# Designing a minibinder against UPF0250 protein H0V34_15105

The surface this binder covers is a set of strands with helices and loops around them, where hydrophobic side chains lie beside charged and polar ones. It belongs to UPF0250 protein H0V34_15105, from a Gammaproteobacteria bacterium. Every structure here is computed, and every effect on binding is a model's judgment of the interface, not a measurement.

Target sequence: MTDDVQTESALKFPCDFPIKIVGHAKGHLREKVVEIIGHHVEELPDTAVTSRFSRHGKYESITAVVPASSRRQLDDIYREISACQSVIMAI

Starting minibinder, 71 residues: SLRRRARRLLRAIKDDPSLPAREKRRREAAVVREVFRREGLPPPVFKFSPEMGEEAASFLIDEAMEVLRNQ

Modelled complex:
């Protein structure tokens, strides 16, 4: 869900913007997230993407530090990520 | 502080044996959303399902609270 009253008015582009995605580990979440971000940025180095797992491995949290050029680009990324069945939360 | 109070409340919800799991999830999500709101941040959207249990809830909450730490 996109919130039009976001307080991101302080963002200056370009910037390195951290997106956190939490979802089901069993759905190749990391690969899906990297693929989606790649639709919108030219390069996302492997070092920009980190993940960790819940206690029993069922869930994965991914932080992707995205070289974002505009607010519209970020919004498009969030929209596509949120459409994934495996994604539970994006911040 | 707001975050310290929120963590205490979240623990109380988690440890309350009288609450069914669905009610715990609902109350936990409400606490996190209120903290984000008071911090001036867009609240996270939690996609709950009946299959979600304590592991999912704890993980989502911890990850959301970590975002607040980095603000």
């Amino acid at each position: 869900m996109t919130d039009d009253v976001q307080t991101e008015s302080a963002l200056k582009f370009p910037c390195d913007f951290p997106i956190k995605i939490v979802g089901h580990a069993k759905g190749h979440l990391r690969e899906k997230v990297v693929e989606i971000i790649g639709h919108h940025v030219e390069e996302l180095p492997d070092t920009a993407v980190t993940s960790r797992f819940s206690r029993h491995g069922k869930y994965e949290s991914i932080t992707a530090v995205v070289p974002a050029s505009s607010r519209r680009q970020l919004d498009d990324i969030y929209r596509e990520i949120s459409a994934c069945q495996s994604v539970i939360m994006a911040i | 502080s707001l975050r310290r109070r929120a963590r205490r409340l979240l623990r109380a919800i988690k440890d309350d044996p009288s609450l069914p799991a669905r009610e715990k999830r609902r109350r936990e999500a409400a606490v996190v959303r209120e903290v984000f709101r008071r911090e001036g941040l867009p609240p996270p959207v939690f996609k709950f399902s009946p299959e979600m249990g304590e592991e999912a809830a704890s993980f989502l909450i911890d990850e959301a609270m970590e975002v607040l730490r980095n603000q």

The binder lays its third helix across the target's strands, while the loop before that helix runs along the target's I88 and M89. Each variant changes the running best, initially this starting design, and is compared with it.

1. What does P44F+A56W do? The binder's loop residue P44 rests on the target's M89 and I91, and A56, in the third helix, on the target's Y59. The pair is disfavored by the calculation. F44 only grazes the target's Y78 and A90, while W56 still meets Y59. Losing the proline's fit may be the cost, though either change could be responsible.

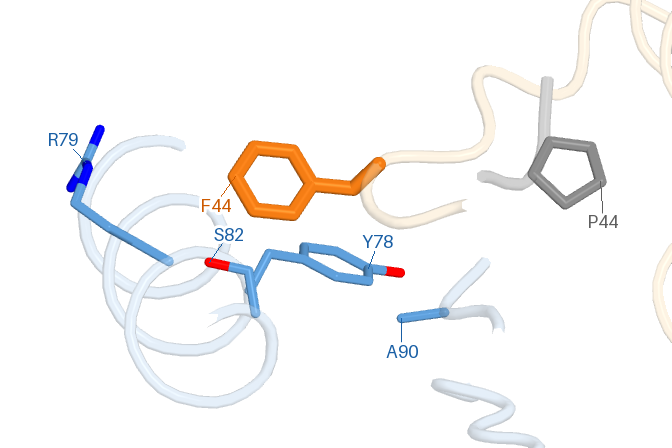
P44F with the target's Y78, R79, S82 and A90, the old binder laid onto the new pose; close-ups show old side chains in gray, new ones in orange and target residues in blue. Here and below, any dashes link polar atoms that lie close in one sampled model; the discussion ignores those that don't recur across predictions.

2. How does K47E+E63K fare? K47, in the binder's loop, hydrogen-bonds to the target's backbone at S82, V87 and I88. E63, in the third helix, forms salt bridges with the target's K20 and R52 and a hydrogen bond with S61. Predicted binding is sharply reduced, and the model cannot place the binder reliably. A lysine facing positive charges is a plausible cause.

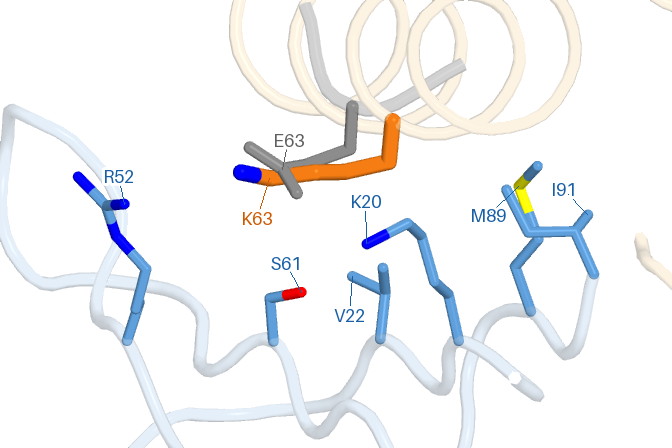
E63K beside the target's K20, V22, R52 and S61.

3. What about K47E+E63H? The same loop lysine and salt-bridging glutamate are replaced. This variant is predicted to impair binding severely, again with no dependable pose. Mostly neutral histidine would be a poor partner for the target's K20 and R52, but K47E is present too and may share the blame.

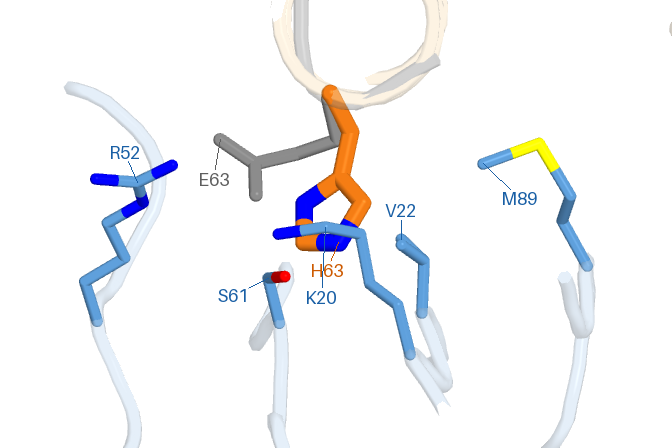
E63H near the target's K20, R52 and S61, with the variant laid onto the earlier design's pose.

4. Where does K47H+E63D lead? Histidine replaces the lysine that bonds to the target's backbone, and the acid facing the target's K20 and R52 becomes shorter. The calculation disfavors the pair, and the pose is uncertain. Aspartate may lack glutamate's reach, although the histidine's part cannot be separated out.

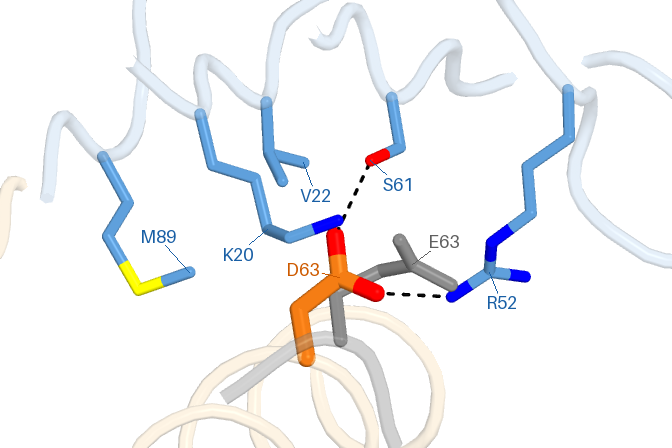
E63D with the target's K20, V22, R52 and S61.

5. What happens with K47D+A56W? K47 lies against the target's I88 and bonds to the backbone there, while A56 touches the target's Y59. Predicted binding is essentially unchanged, so the starting design stays. D47 holds no lasting contact, and W56 spreads over the target's V22, Y59 and I88. That added packing may offset losses, including the binder's F46 leaving the target's M89.

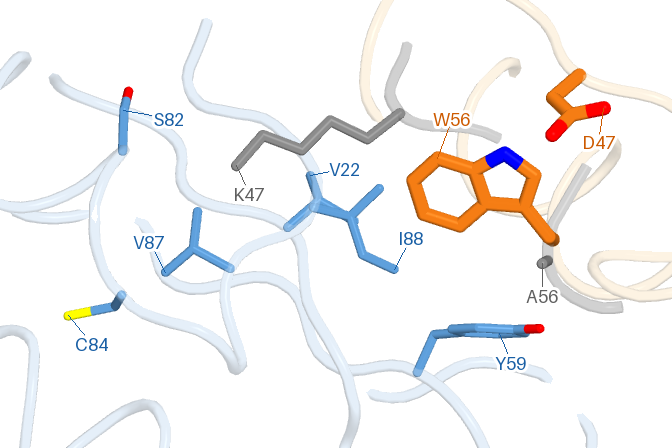
A56W+K47D among the target's V22, Y59, S82, V87 and I88.

6. How is K47E+F59I received? Along with the loop lysine, this replaces the binder's F59, a third-helix ring nestled among the target's V22, F53, S54, Y59, E60 and S61. Predicted binding is greatly reduced, with no trustworthy placement. Branched isoleucine may fit the ring's site badly, but K47E again clouds the reading.

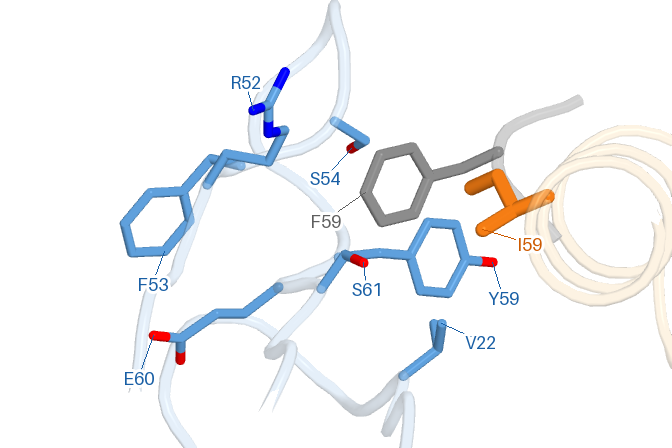
F59I with the target's V22, F53, S54, Y59 and S61.

7. What comes of L60I+V67P? Both sit in the binder's third helix, L60 against the target's V22, I88 and M89, and V67 against its K20 and I91. The calculation sees little difference, and neither change is kept. I60 retains the leucine's partners, while P67 makes no consistent contact. A new salt bridge from the binder's E66 to the target's R52 may compensate.

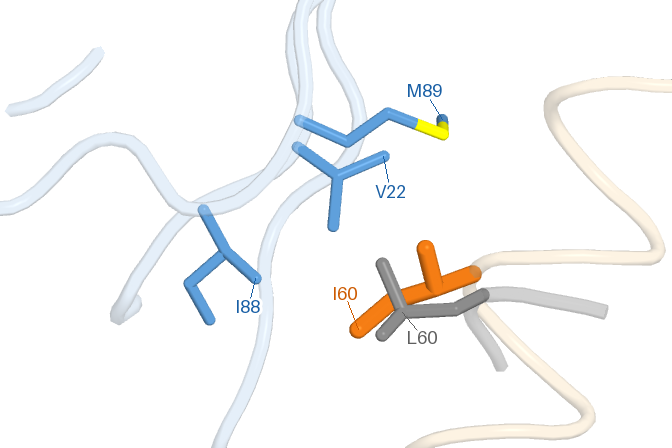
L60I facing the target's V22, I88 and M89.

8. What does E55S do alone? E55, early in the binder's third helix, hydrogen-bonds to the target's S54 and to the loop backbone at H56, G57 and K58. The change is strongly disfavored by the calculation, and the pose becomes unreliable. A carboxylate can accept several hydrogen bonds at once, and short, neutral serine probably cannot hold this loop in the same way.

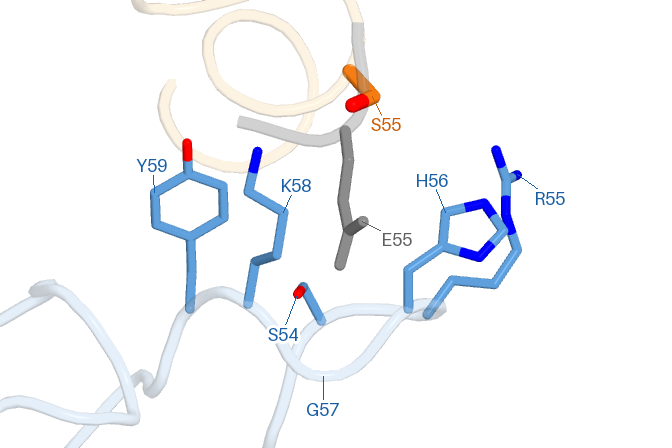
E55S beside the target's loop from S54 to K58, and Y59.

9. How does K47I+F59R turn out? The binder gives up the lysine beside the target's I88 and the ring beside the target's V22 and Y59. Predicted binding is about level, and the pair is not adopted. The pose shifts, leaving R59 without a regular partner, while I47 meets the target's S82 and I88. The binder's L41 and P42 gain contacts with the target's L11, F17 and L74, perhaps making up for the ring.

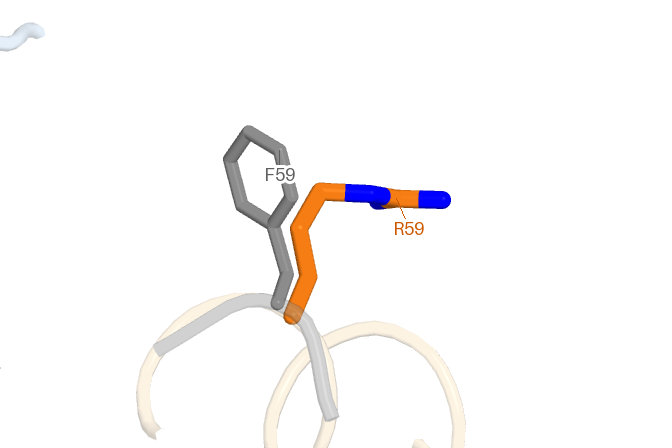
F59R, with the old binder laid onto the new pose and no target residue near enough to draw.

10. And L60I+E63Y? L60 covers the target's V22, I88 and M89, while E63 pairs with its K20 and R52. The combination is predicted to impair binding heavily, and no convincing pose emerges. Since L60I was tolerated alongside V67P, suspicion falls on the bulky, uncharged tyrosine.

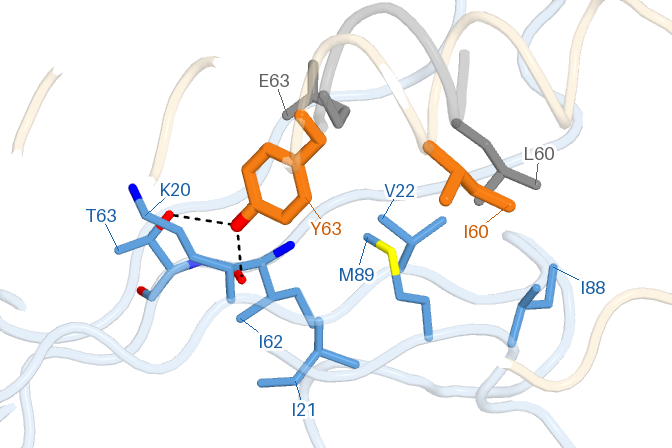
E63Y+L60I near the target's K20, V22, I88 and M89.

11. What is the effect of K47L by itself? It removes the amine that can bond to the target's backbone around S82 and V87. Predicted binding hardly moves, and the running best stands. L47 finds no stable contact, while the binder's F36 and F46 switch to the target's M89 and I88, respectively. The lysine appears dispensable, perhaps because its neighbors can readjust.

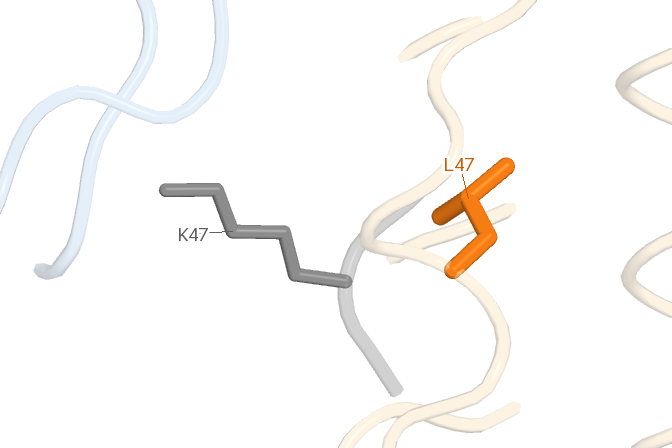
K47L, with the old binder overlaid on the new pose and no target residue close enough to show.

12. What follows from P42V+E55I? P42, in the binder's loop, has no regular contact, whereas E55 bonds to the target's S54–K58 loop. Predicted binding is much reduced, and the model is unsure where the binder sits. Isoleucine's side chain cannot hydrogen-bond, so the result echoes E55S, though P42V may contribute.

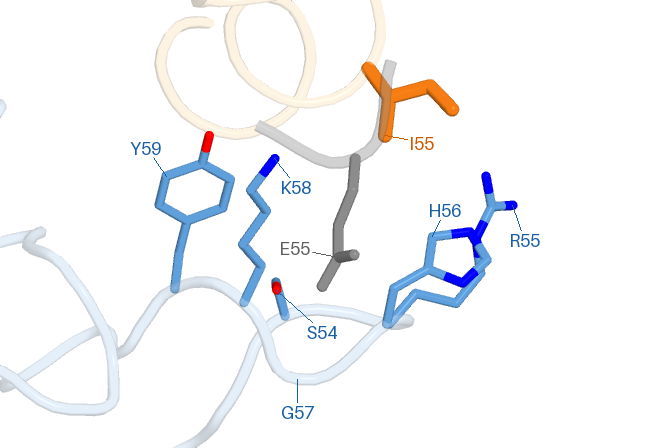
E55I alongside the target's S54, H56, G57, K58 and Y59.

13. What does M52Y bring? The binder's M52, in the loop just before the third helix, only brushes the target's Y59 and I88. The calculation is indifferent, so methionine stays. Y52 settles against the target's I88, apparently too modest a gain to matter.

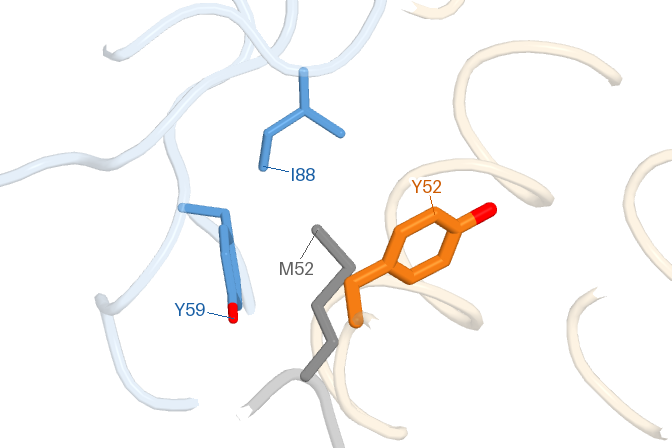
M52Y with the target's Y59 and I88.

14. How does K47N+A56G perform? K47 bonds to the target's backbone at S82, V87 and I88, and A56 leans on the target's Y59. Predicted binding is greatly improved, and this becomes the running best. N47's side chain hydrogen-bonds to the backbone of the target's I88, G56 scarcely reaches Y59, and the binder's E63 adds packing against the target's R52. An amide suits exposed backbone, and glycine may let the helix settle, but neither change is tested alone.

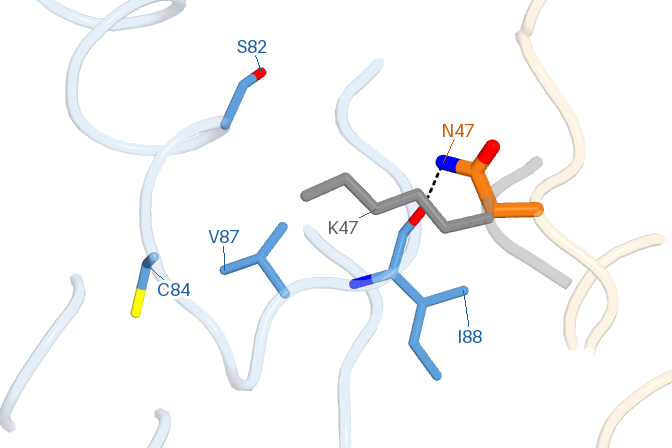
K47N next to the target's S82, C84, V87 and I88.

15. What does M52D do on this background? The binder's M52 now lies against the target's Y59 and I88. Aspartate is disfavored by the calculation. It hydrogen-bonds to the target's H24 and Y59 but leaves I88, and the binder's E55 loses its bond to the target's G57. The new polar contacts may not repay the lost hydrophobic cover.

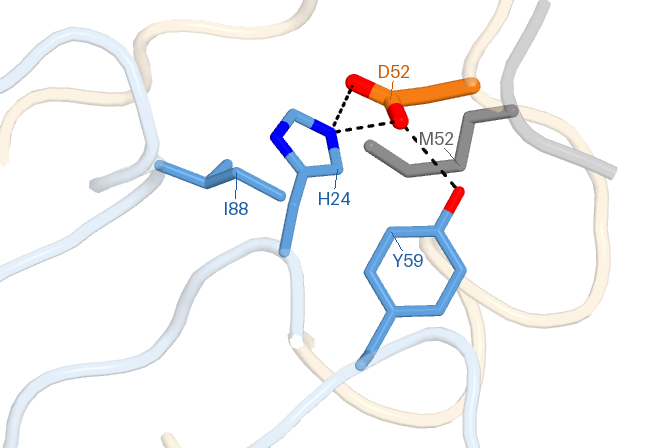
M52D with the target's H24, Y59 and I88.

16. What about the binder's F59Y? This adds a hydroxyl to the ring lying among the target's V22, F53, S54, Y59, E60 and S61. It is predicted to impair binding substantially. The tyrosine hydrogen-bonds to the target's S61 but loses F53 and E60, and the binder's E55 lets go of the target's S54 and the H56 backbone. The hydroxyl seems to displace the ring and disturb that neighboring anchor.

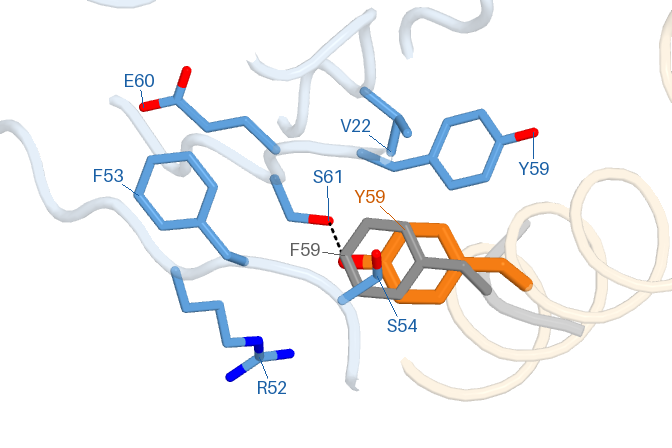
F59Y among the target's V22, F53, S54, Y59 and S61.

17. Where does P42D+F59L land? In the running best, P42 touches the target's D4 and V5, and F59 occupies its usual site on the strands. Predicted binding is reduced. D42 gains a salt bridge with the target's R71, but L59 reaches only the target's V22 and Y59. The smaller side chain probably underfills the site, though the proline's loss could also matter.

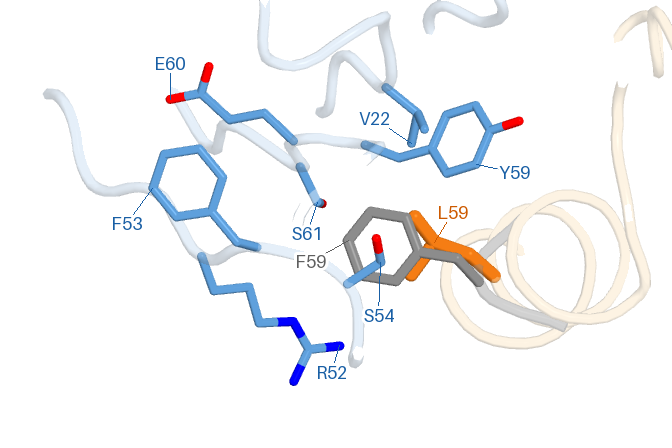
F59L with the target's V22, F53, S54, Y59 and S61.

18. How does L60M compare? The binder's L60 currently sits on the target's I88 and M89. The calculation disfavors methionine here. M60 keeps both partners, while contacts along the binder's loop rearrange and E63 loses its packing against the target's R52. The contacts offer no clear explanation.

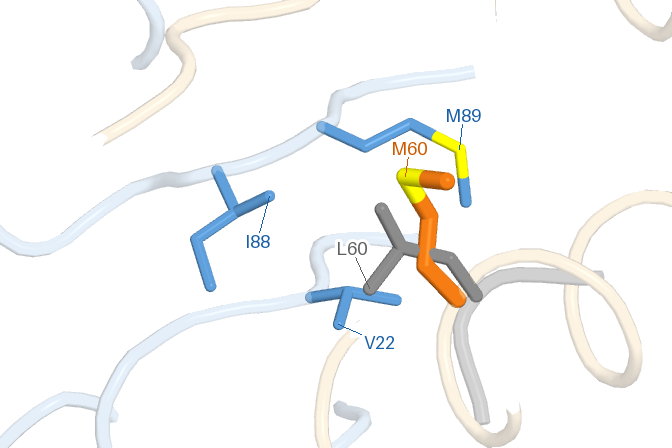
L60M opposite the target's V22, I88 and M89.

19. What does A64M do? A64, in the binder's third helix, makes only glancing contact with the target's I91. The change is predicted to improve binding and is carried forward. M64 reaches the target's M89 and the pose shifts, bringing the binder's G40, L41 and P42 to the target's R71, L11 and F17, respectively. N47 gives up its side-chain bond to the target's I88. The longer side chain likely fills spare room, and the loop's new contacts may help.

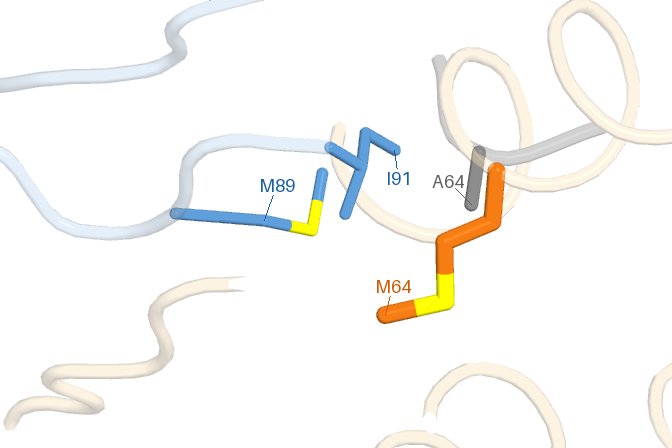
A64M with the target's M89 and I91.

The best design overall carries K47N+A56G+A64M. Its predicted binding is greatly improved over the start, and the model is confident in its interface.

Final sequence: SLRRRARRLLRAIKDDPSLPAREKRRREAAVVREVFRREGLPPPVFNFSPEMGEEGASFLIDEMMEVLRNQ

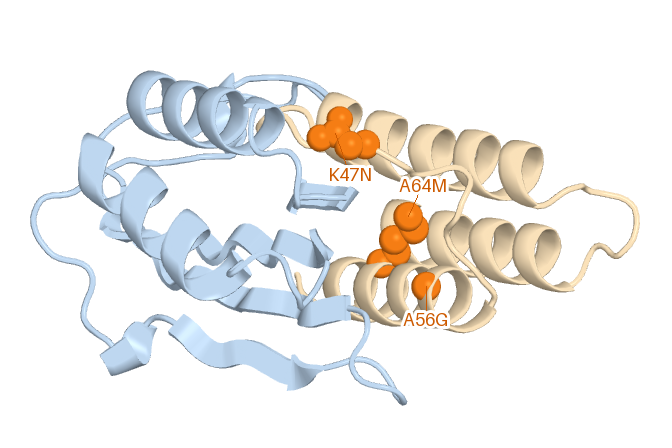
The final complex, with the target in pale blue, the binder in pale orange and side chains that differ from the start as orange spheres.

What does this target want from a binder? The predictions favor three anchors on the third helix. Glutamate at 55 holds the target's S54–K58 loop, and it has the cleanest evidence of an essential polar role. Phenylalanine at 59 fits among the target's V22, F53, Y59 and S61. Glutamate at 63 pairs with the target's K20 and R52; every variant replacing it is disfavored, though each carries a second change.

Around these anchors, the predictions favor hydrophobic cover for the target's I88, M89 and I91, with leucine at 60, methionine at 64 and a nonpolar or aromatic residue at 52. Asparagine at 47 and glycine at 56 are favored as a pair. In the final model, the binder's V45 and N47 hydrogen-bond to the target's backbone at A90 and I88, while P42 nestles against the target's F17, L74 and Y78.

The calculations argue against serine or isoleucine at 55, aspartate at 52, methionine at 60 and tyrosine at 59. They also caution against aliphatic replacements at 59, tested only in pairs; arginine there breaks even only alongside K47I and in a shifted pose. A new hydrogen bond or salt bridge is no guarantee of better predicted binding when existing packing is lost with it.